Swapping residues on a minibinder for a Mor transcription activator domain-containing protein

The target is a Mor transcription activator domain-containing protein from Paenibacillaceae.
Target sequence: MLVSNQQKYGSFMHEIQASDLPRPHNRIAEIIGIEKTLELSSLLGGSMVYFPIHAHVTRKLRNLSIQRDFESGMSQKELAHKYRLSTGWVWVILREFRKQENNREMNERSHVKP
Starting binder, a 74-residue minibinder: SMTLEEVRRLPDDDEKADKAADFLLEGIDNGVDVDALEDAFDAIIRSSRSPEAVRRRLNRRMDELQREAERREQ

Modelled complex:
Amino acid sequence: MLVSNQQKYGSFMHEIQASDLPRPHNRIAEIIGIEKTLELSSLLGGSMVYFPIHAHVTRKLRNLSIQRDFESGMSQKELAHKYRLSTGWVWVILREFRKQENNREMNERSHVKP
Amino acid sequence: SMTLEEVRRLPDDDEKADKAADFLLEGIDNGVDVDALEDAFDAIIRSSRSPEAVRRRLNRRMDELQREAERREQ
């Protein structure tokens, strides 16, 4: 177990409200709560953090979900329907996963061959 | 081969769709990240006079590629 923010800040944390925090922590705390906000601040404070546009994040999550559904037996046509994509795009996404898997396997075998 | 900007500037949607398909397929073959390919796809669509027509033509071309690849693997 890692040392929690409660051990660092516990003596006053239950008295603090989100509105007591400066910007931008006050808005963050409204979403994830004060304790997680302070943990985030401890980890990343003083750094500039870039958030990619939301669409890029949701694409990555969608593609992982597509891969998981395919592995559970869903057909490419069913995936295209579920995710509102063309079957060609589903195929490209699944092909990317196969390429990554092949590269990992080839890399592991290469390290074993003296 | 054409850059993305050269494809985006093509004034004719039919030629744009054909050249965009070639651009995307080349990227796929060269292992370009899927996110970059999807960004390029969207950028080409946005630059088109008839975005939905170009989208349909590109999607049809992607479906043809998928069918060809499945035949080779059989």
Structures and outcomes here are both computed: the effects are what a structure prediction model expects, and real binding may differ.

The first variant carries I28F and V34I. In the starting binder, I28 on helix 2 rests against the target's V92, and V34 at the start of helix 3 rests against the target's E96. What do the two swaps do to the interaction with the target?
Prediction: nothing notable; the interaction holds, and the incumbent stays as it was. F28 now reaches the target's R95 and E96 as well as V92, while I34 turns to V92 and I93. The binder's M62 loses its touch on G88, which may offset some of what the larger side chains add.

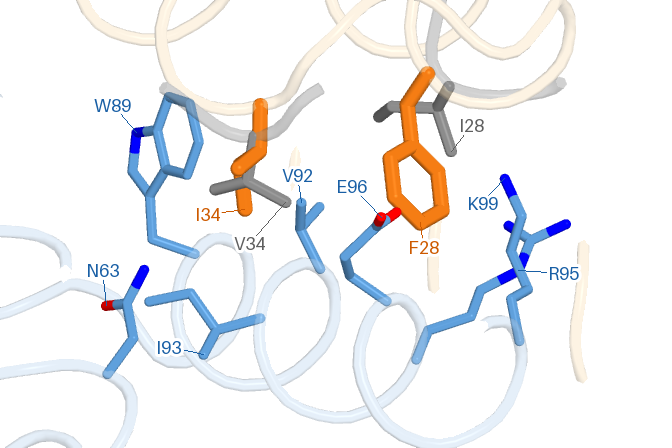
Swaps I28F and V34I, with the old side chains in gray, the new ones in orange and the target's N63, W89, V92, I93, R95, E96 and K99 in blue. The close-ups each come from a single predicted structure, whose polar contacts are dashed; only those that persist from model to model count as bonds in the text.

Next come E38N and D63E. E38, on helix 3, forms salt bridges with the target's R59 and R62 and lies against W89. D63, on helix 4, hydrogen-bonds to the target's T87 and to the backbone of G88. Does this variant gain or lose affinity compared with the incumbent?
Prediction: it loses affinity, so neither swap is kept. The new contacts can't be read reliably. A likely factor is charge: N38 is neutral and can't form salt bridges with two arginines, whereas E63 is still acidic. The two effects aren't separated here.

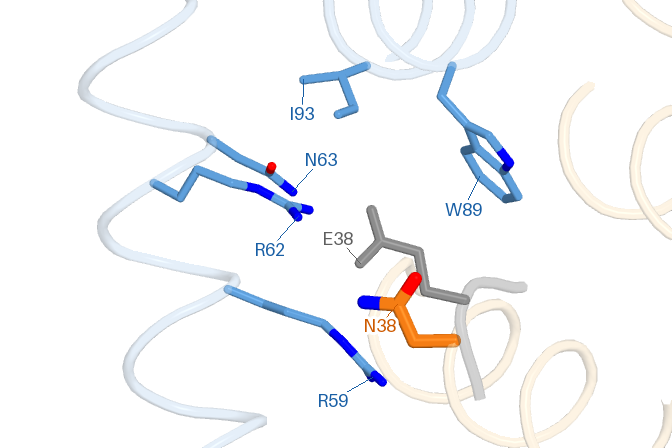
Swap E38N laid onto the earlier design's pose, with the target's R59, R62, N63, W89 and I93.

Another variant joins E38Y to D39W, two neighbors on helix 3. E38 has the role just described. D39 hydrogen-bonds to the target's H56 and forms a salt bridge with R59. After E38Y and D39W, how well does this binder bind?
Prediction: probably less well than before, and the incumbent stands. Where the aromatic rings settle is uncertain. Both swaps remove a negative charge that faces the target's R59, and that loss probably outweighs whatever the rings could offer W89.

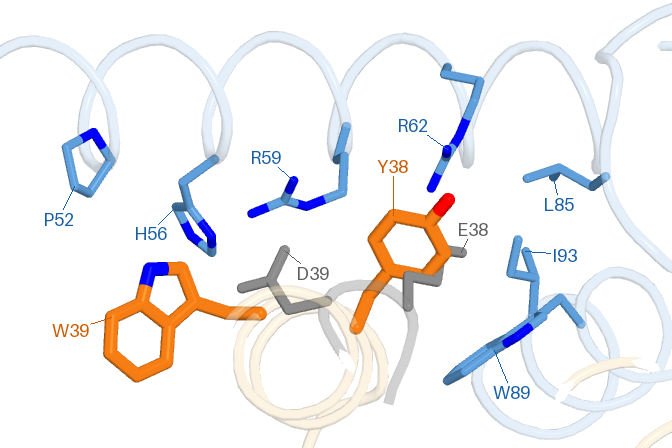
Swaps E38Y and D39W, with the target's P52, H56, R59, R62, L85, W89 and I93.

G31Q and L37V are tried together. G31 sits in the loop before helix 3, at most grazing the target's K99. L37, on helix 3, lies against the target's W89. What do these swaps do to the interaction?
Prediction: they loosen it, and the incumbent is unchanged. No dependable contacts emerge for either new residue. V37 is still hydrophobic but smaller than leucine, so it may cover less of W89. Q31 could also be at fault, and this pairing can't tell them apart.

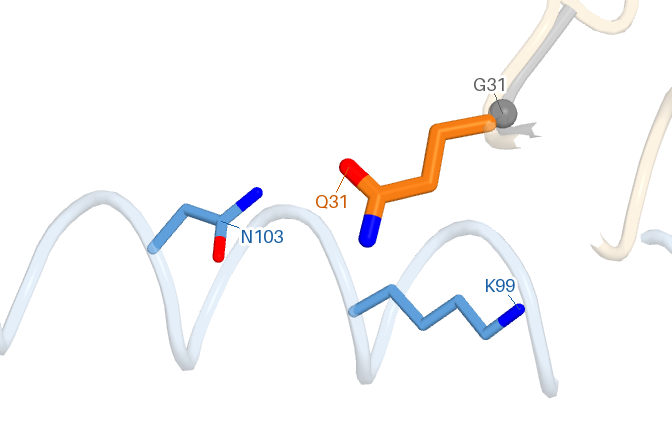
Swap G31Q, with the target's K99 and N103.

Four swaps arrive at once: L37A, E38D, N59E and Q66H. L37 touches the target's W89; E38 bridges to R59 and R62; N59, on helix 4, sits against S86; and Q66, also on helix 4, lies against W91. Does this variant gain or lose affinity compared with the incumbent?
Prediction: it loses affinity, and none of the four is carried forward. The model doesn't settle how the new side chains meet the target. Alanine offers W89 much less hydrophobic surface than leucine, which may contribute, but with four changes the loss has no single owner.

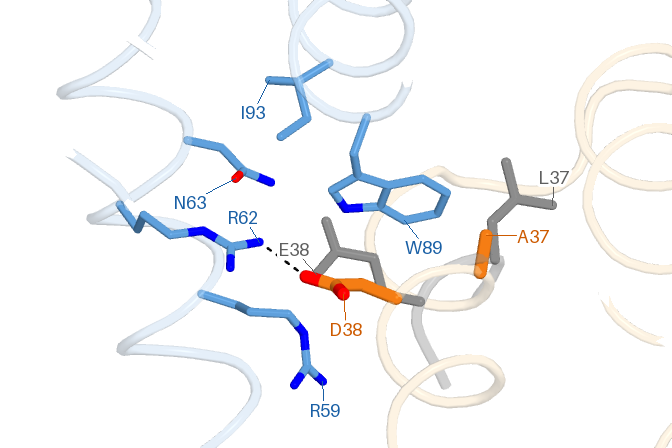
Swaps L37A and E38D, with the target's R59, R62, N63, W89 and I93.

I28F and V34I return, now with N59D and L65I. I28 touches the target's V92, V34 touches E96, N59 touches S86, and L65 on helix 4 touches W91. After all four, how well does this binder bind?
Prediction: probably better than before, so this variant becomes the incumbent with all four swaps. F28 reaches the target's V92, R95 and E96, and I34 reaches V92 and I93. D59 adds a hydrogen bond to S86, while I65 has no lasting contact. The first two swaps alone changed little, so the gain probably needs N59D, L65I or both; the new hydrogen bond is one plausible source.

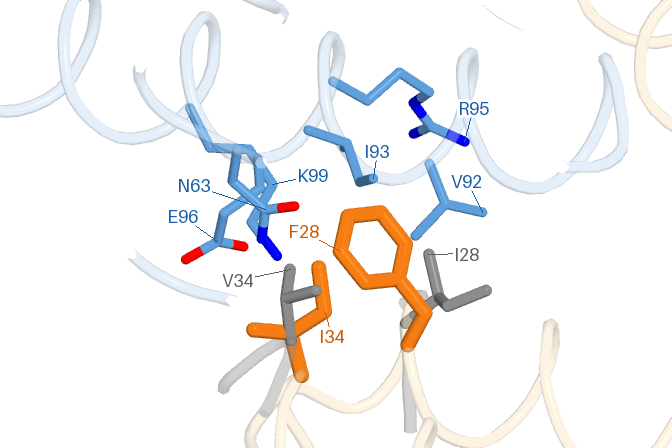
Swaps I28F and V34I, with the target's N63, V92, I93, R95, E96 and K99.

Now a single swap, F28R. In the incumbent, F28 lies against the target's V92, R95 and E96. What does F28R do to the interaction with the target?
Prediction: it loosens the interaction, and F28 stays. The arginine's own contacts are unclear. It gives up a hydrophobic ring beside V92 and brings a positive charge near the target's R95 and K99, which are positive too. Any attraction to E96 apparently doesn't make up for that.

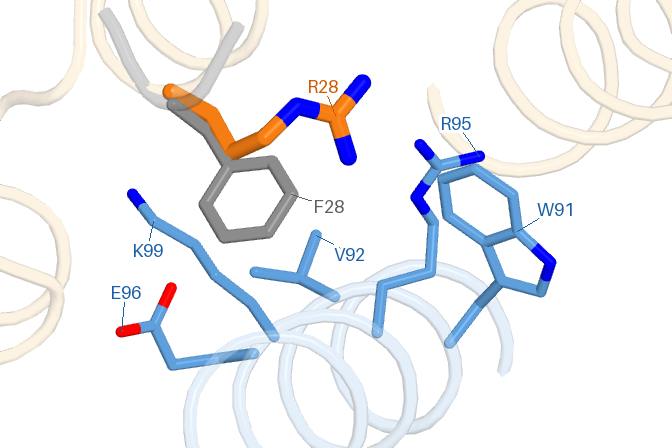
Swap F28R, with the target's W91, V92, R95, E96 and K99.

D29Y, L37F, E38D and M62S come together. D29, on helix 2, forms a salt bridge with the target's R95. L37 now only grazes W89. E38 holds R59 and R62 and hydrogen-bonds to W89. M62, on helix 4, lies against G88 and W89. Does this variant gain or lose affinity compared with the incumbent?
Prediction: it loses a great deal of affinity, and the incumbent remains. The new contacts are too uncertain to describe. D29Y removes a charge that paired with R95, and M62S trades a long hydrophobic side chain for a small polar one. Either could hurt, but the shares are unknown.

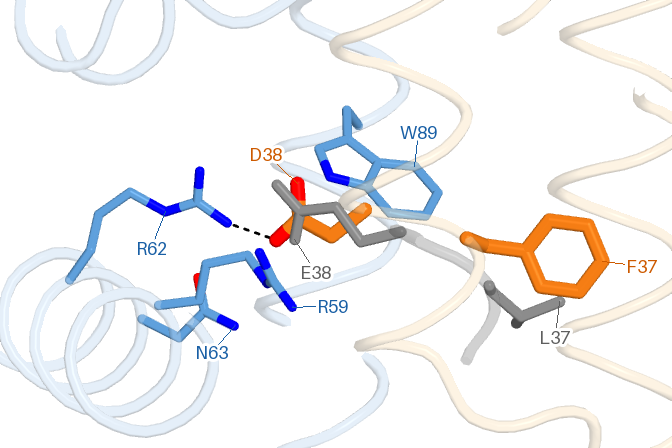
Swaps E38D and L37F, with the target's R59, R62, N63 and W89.

Q66I is tested alone. Q66 lies against the target's W91 and hydrogen-bonds to Q76. After Q66I, how well does this binder bind?
Prediction: probably better than before, and I66 joins the incumbent. It keeps the contact with W91 and gives up the hydrogen bond to Q76. Elsewhere, the binder's F28 now touches W91, F41 touches W89, and E73 forms a salt bridge with R95. A hydrophobic side chain suits a tryptophan neighbor, which may explain part of the gain.

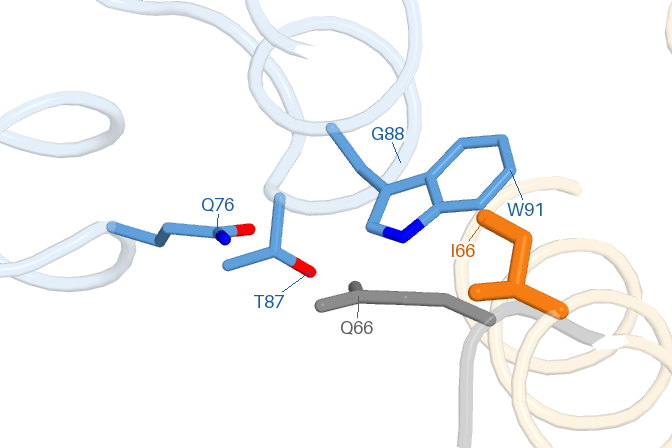
Swap Q66I, with the target's Q76, T87, G88 and W91.

The next variant holds L24I, L25T, I34M and E38K. L24 and L25, on helix 2, sit at the fringe of the target's W89 and V92 respectively. I34 touches V92, I93 and E96, and E38 bridges to R59 and R62. What do these swaps do to the interaction?
Prediction: they loosen it severely, and the incumbent keeps its residues. The model commits to no clear contacts for the replacements. E38K is the most obvious suspect, since it turns a negative charge into a positive one facing two arginines, though the other three swaps may add to the damage.

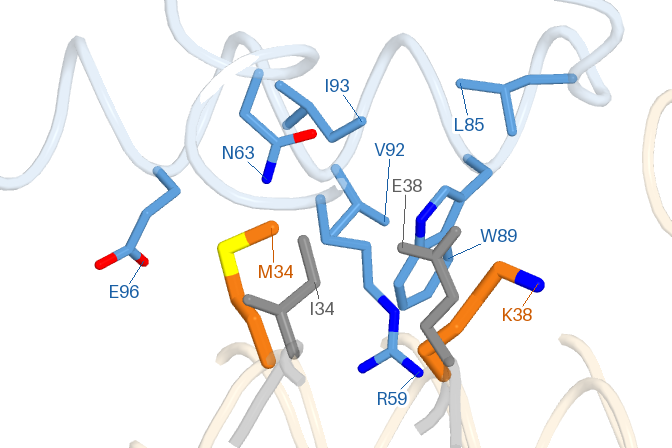
Swaps I34M and E38K, with the target's R59, N63, L85, W89, V92, I93 and E96.

I34L, D35E, E38P and D42K all fall on helix 3. I34 touches the target's V92, I93 and E96; D35 touches H56; E38 bridges to R59 and R62; and D42 forms a salt bridge with R59. Does this variant gain or lose affinity compared with the incumbent?
Prediction: it loses a great deal of affinity, and nothing is carried forward. The replacements' contacts remain unresolved. Two acids that pair with R59 are gone, one replaced by a positive lysine, which probably weakens the attraction. Proline is also a poor fit inside a helix.

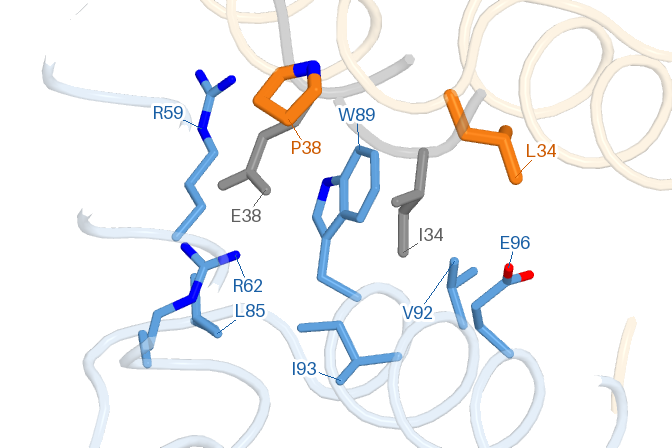
Swaps E38P and I34L laid onto the earlier design's pose, with the target's R59, R62, L85, W89, V92, I93 and E96.

F41L, S50D, D59N and D63A are combined. F41 lies against the target's W89, S50 sits in a loop away from the target, D59 hydrogen-bonds to S86, and D63 hydrogen-bonds to T87. After these four, how well does this binder bind?
Prediction: probably about as well as before, so the incumbent is kept. L41 still touches W89 and N59 still hydrogen-bonds to S86. A63 loses the bond to T87, and D50 touches nothing. Meanwhile the binder's L24 and L37 gain contact with W89, and E38 hydrogen-bonds to it, which may compensate.

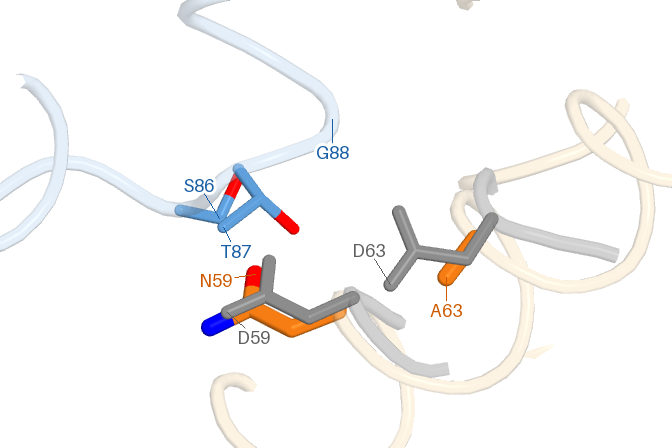
Swaps D59N and D63A, with the target's S86, T87 and G88.

L24I, L25A, D35R and F41L form the next variant. L24 and L25 lie at the edge of the target's W89 and V92, D35 touches H56, and F41 touches W89. What do these swaps do to the interaction with the target?
Prediction: they loosen it severely, and the incumbent is untouched. How the new residues sit is left open. D35R puts a positive charge in a neighborhood that includes the target's R59, a likely source of repulsion. F41L was tolerated in the previous variant, so it is less likely to explain the drop alone.

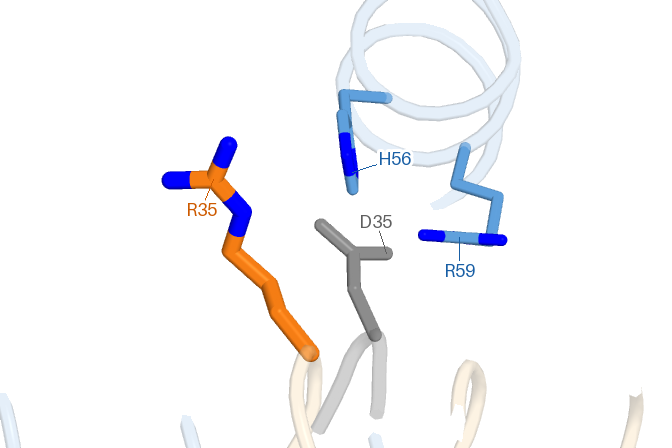
Swap D35R, with the target's H56 and R59.

I34L and L37F are paired on helix 3. I34 touches the target's V92, I93 and E96, while L37 only skims W89. Does this variant gain or lose affinity compared with the incumbent?
Prediction: it loses a great deal of affinity, and both old residues stay. L34 keeps only I93, and F37 finds no lasting contact. The binder's F28 also loses K99, and M62 loses G88. Leucine is the same size as isoleucine but differently branched, so shape may matter at 34; the pair doesn't show which swap costs more.

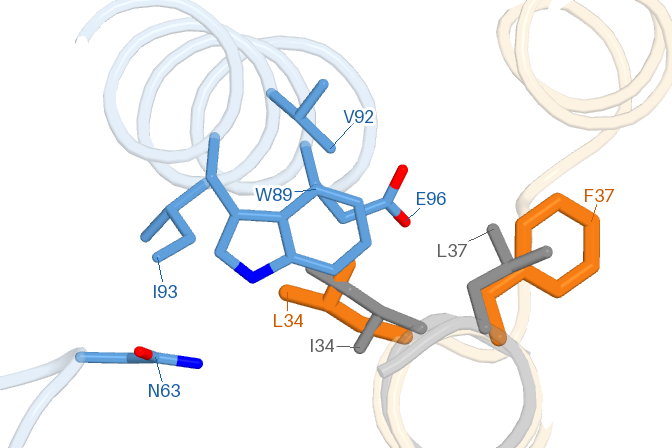
Swaps I34L and L37F, with the target's N63, W89, V92, I93 and E96.

L25E, L37M, D39E and F41L come as a set. L25 and L37 make only marginal contact with the target's V92 and W89. D39 hydrogen-bonds to H56 and bridges to R59, and F41 lies against W89. After these swaps, how well does this binder bind?
Prediction: probably far less well than before, so the incumbent holds. The new contacts aren't firmly predicted. L25E places a charge near hydrophobic V92, which may be costly. D39E preserves the charge but lengthens the side chain, and its own effect is hidden among the others.

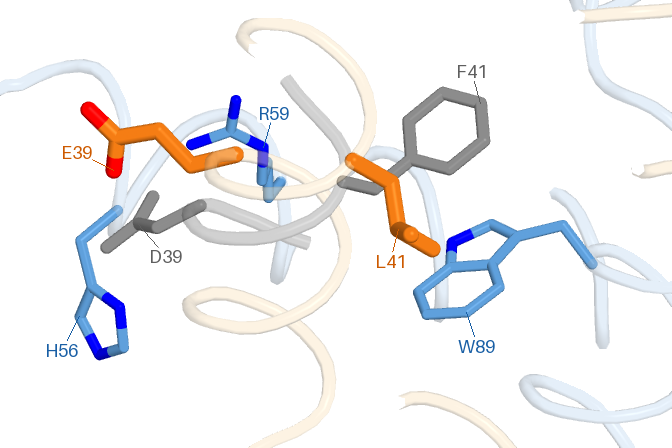
Swaps D39E and F41L, with the target's H56, R59 and W89.

R55E and A69V are both on helix 4. Neither R55 nor A69 makes lasting contact with the target in the incumbent. What do the swaps do to the interaction?
Prediction: they tighten it, and both enter the incumbent. V69 now lies against the target's W91, while E55 still touches nothing. The larger hydrophobic side chain at 69 is a reasonable explanation, but R55E can't be ruled out as a contributor.

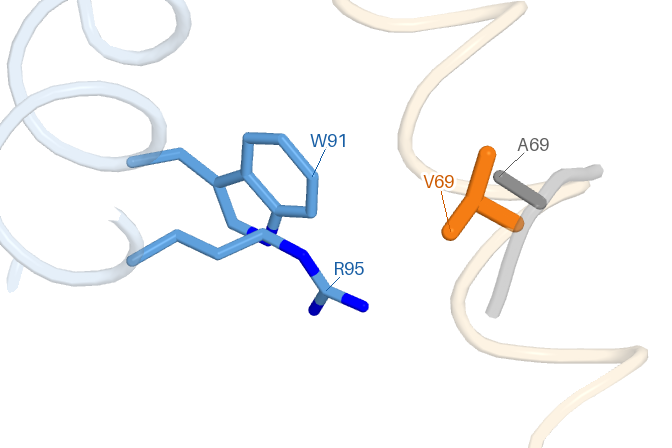
Swap A69V, with the target's W91 and R95.

E38D and D42G are tried together. E38 forms salt bridges with the target's R59 and R62 and lies against W89; D42 forms one with R59. Does this variant gain or lose affinity compared with the incumbent?
Prediction: it loses a great deal of affinity, and both acids stay. The replacements' contacts are not defined with any confidence. G42 has no charge to offer R59, and D38, though still negative, is shorter than glutamate. Both may weaken the hold on the arginines.

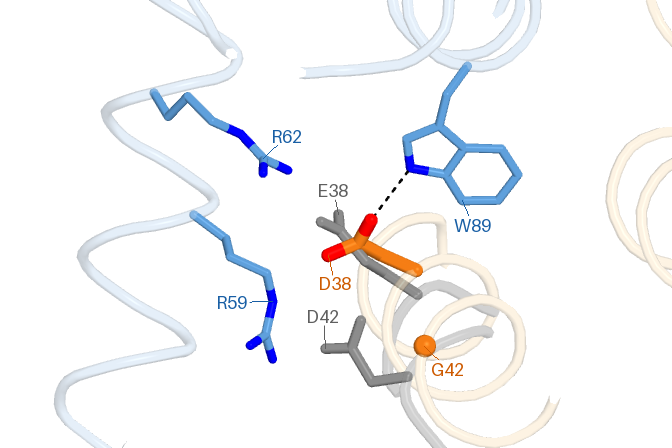
Swaps E38D and D42G, with the target's R59, R62 and W89.

M62V stands alone. M62 lies against the target's G88. After M62V, how well does this binder bind?
Prediction: probably less well than before, so methionine stays. V62 still touches G88, and the binder's E70 gains contact with W91, but F28 loses its own. Valine is shorter than methionine and may fill the space less completely.

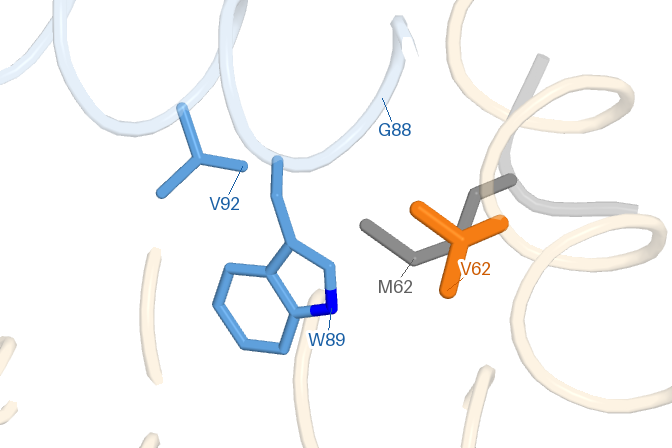
Swap M62V, with the target's G88, W89 and V92.

L58F is paired with I66Q, which restores the original residue at 66. L58, on helix 4, has no lasting contact with the target, while I66 touches G88 and W91. What do these swaps do to the interaction?
Prediction: they tighten it, and both are adopted. F58 now touches the target's G88, and Q66 keeps W91 while regaining its hydrogen bond to Q76. The binder's L25 reaches W91, L37 reaches W89, and D29 forms a salt bridge with R95, although D63 loses T87. The larger ring at 58 may help, but the pair can't be split.

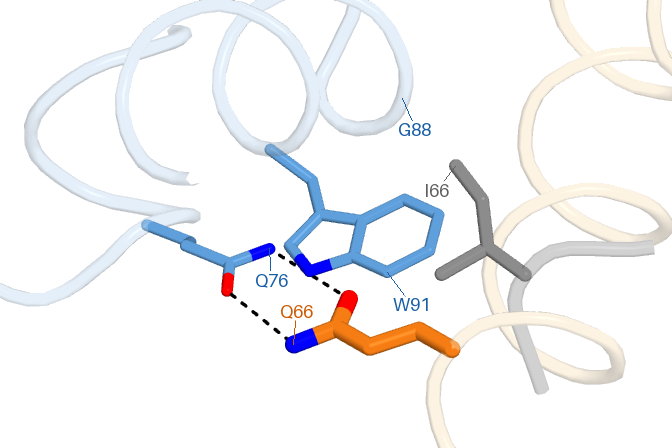
Swap I66Q, with the target's Q76, G88 and W91.

This last variant is the best overall, predicted to bind far better than the starting binder. It differs from the start by I28F, V34I, R55E, L58F, N59D, L65I and A69V.
Final sequence: SMTLEEVRRLPDDDEKADKAADFLLEGFDNGVDIDALEDAFDAIIRSSRSPEAVERRFDRRMDEIQREVERREQ

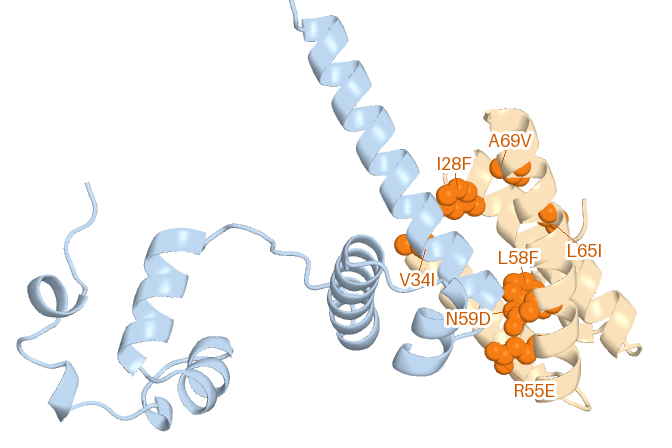
The whole final complex, with the target in pale blue, the binder in pale orange and the side chains that differ from the start as orange spheres.

What does this target want from a binder? The predictions favor acids on helix 3 facing the target's R59 and R62: E38, D39 and D42. Every variant that alters one of them is predicted to do worse. Most of those swaps remove or reverse the charge, but E38D and D39E fail too, always in company, so length may also matter.

Around the target's W89, V92 and I93, they favor hydrophobic side chains: F28, I34 and L37, with L24 and L25 alongside. Arginine at 28 is the clearest thing to avoid, since it was tested alone. Changes at 24, 25 and 37 appear only in losing combinations, as do changes to I34, so keeping these residues is prudent rather than proven. F41 looks more forgiving, as leucine there is tolerated in one combination.

Helix 4 should cover the target's W91 and the stretch S86 to G88. M62 is preferred over valine, and V69 and F58 arrive with gains. Position 66 accepts isoleucine or glutamine, depending on its neighbors. A polar residue at 59 suits S86, with aspartate or asparagine both workable, while D63 seems dispensable in at least one setting. Above all, avoid placing positive charge opposite the target's arginines, or trimming the hydrophobic side chains that meet its tryptophans.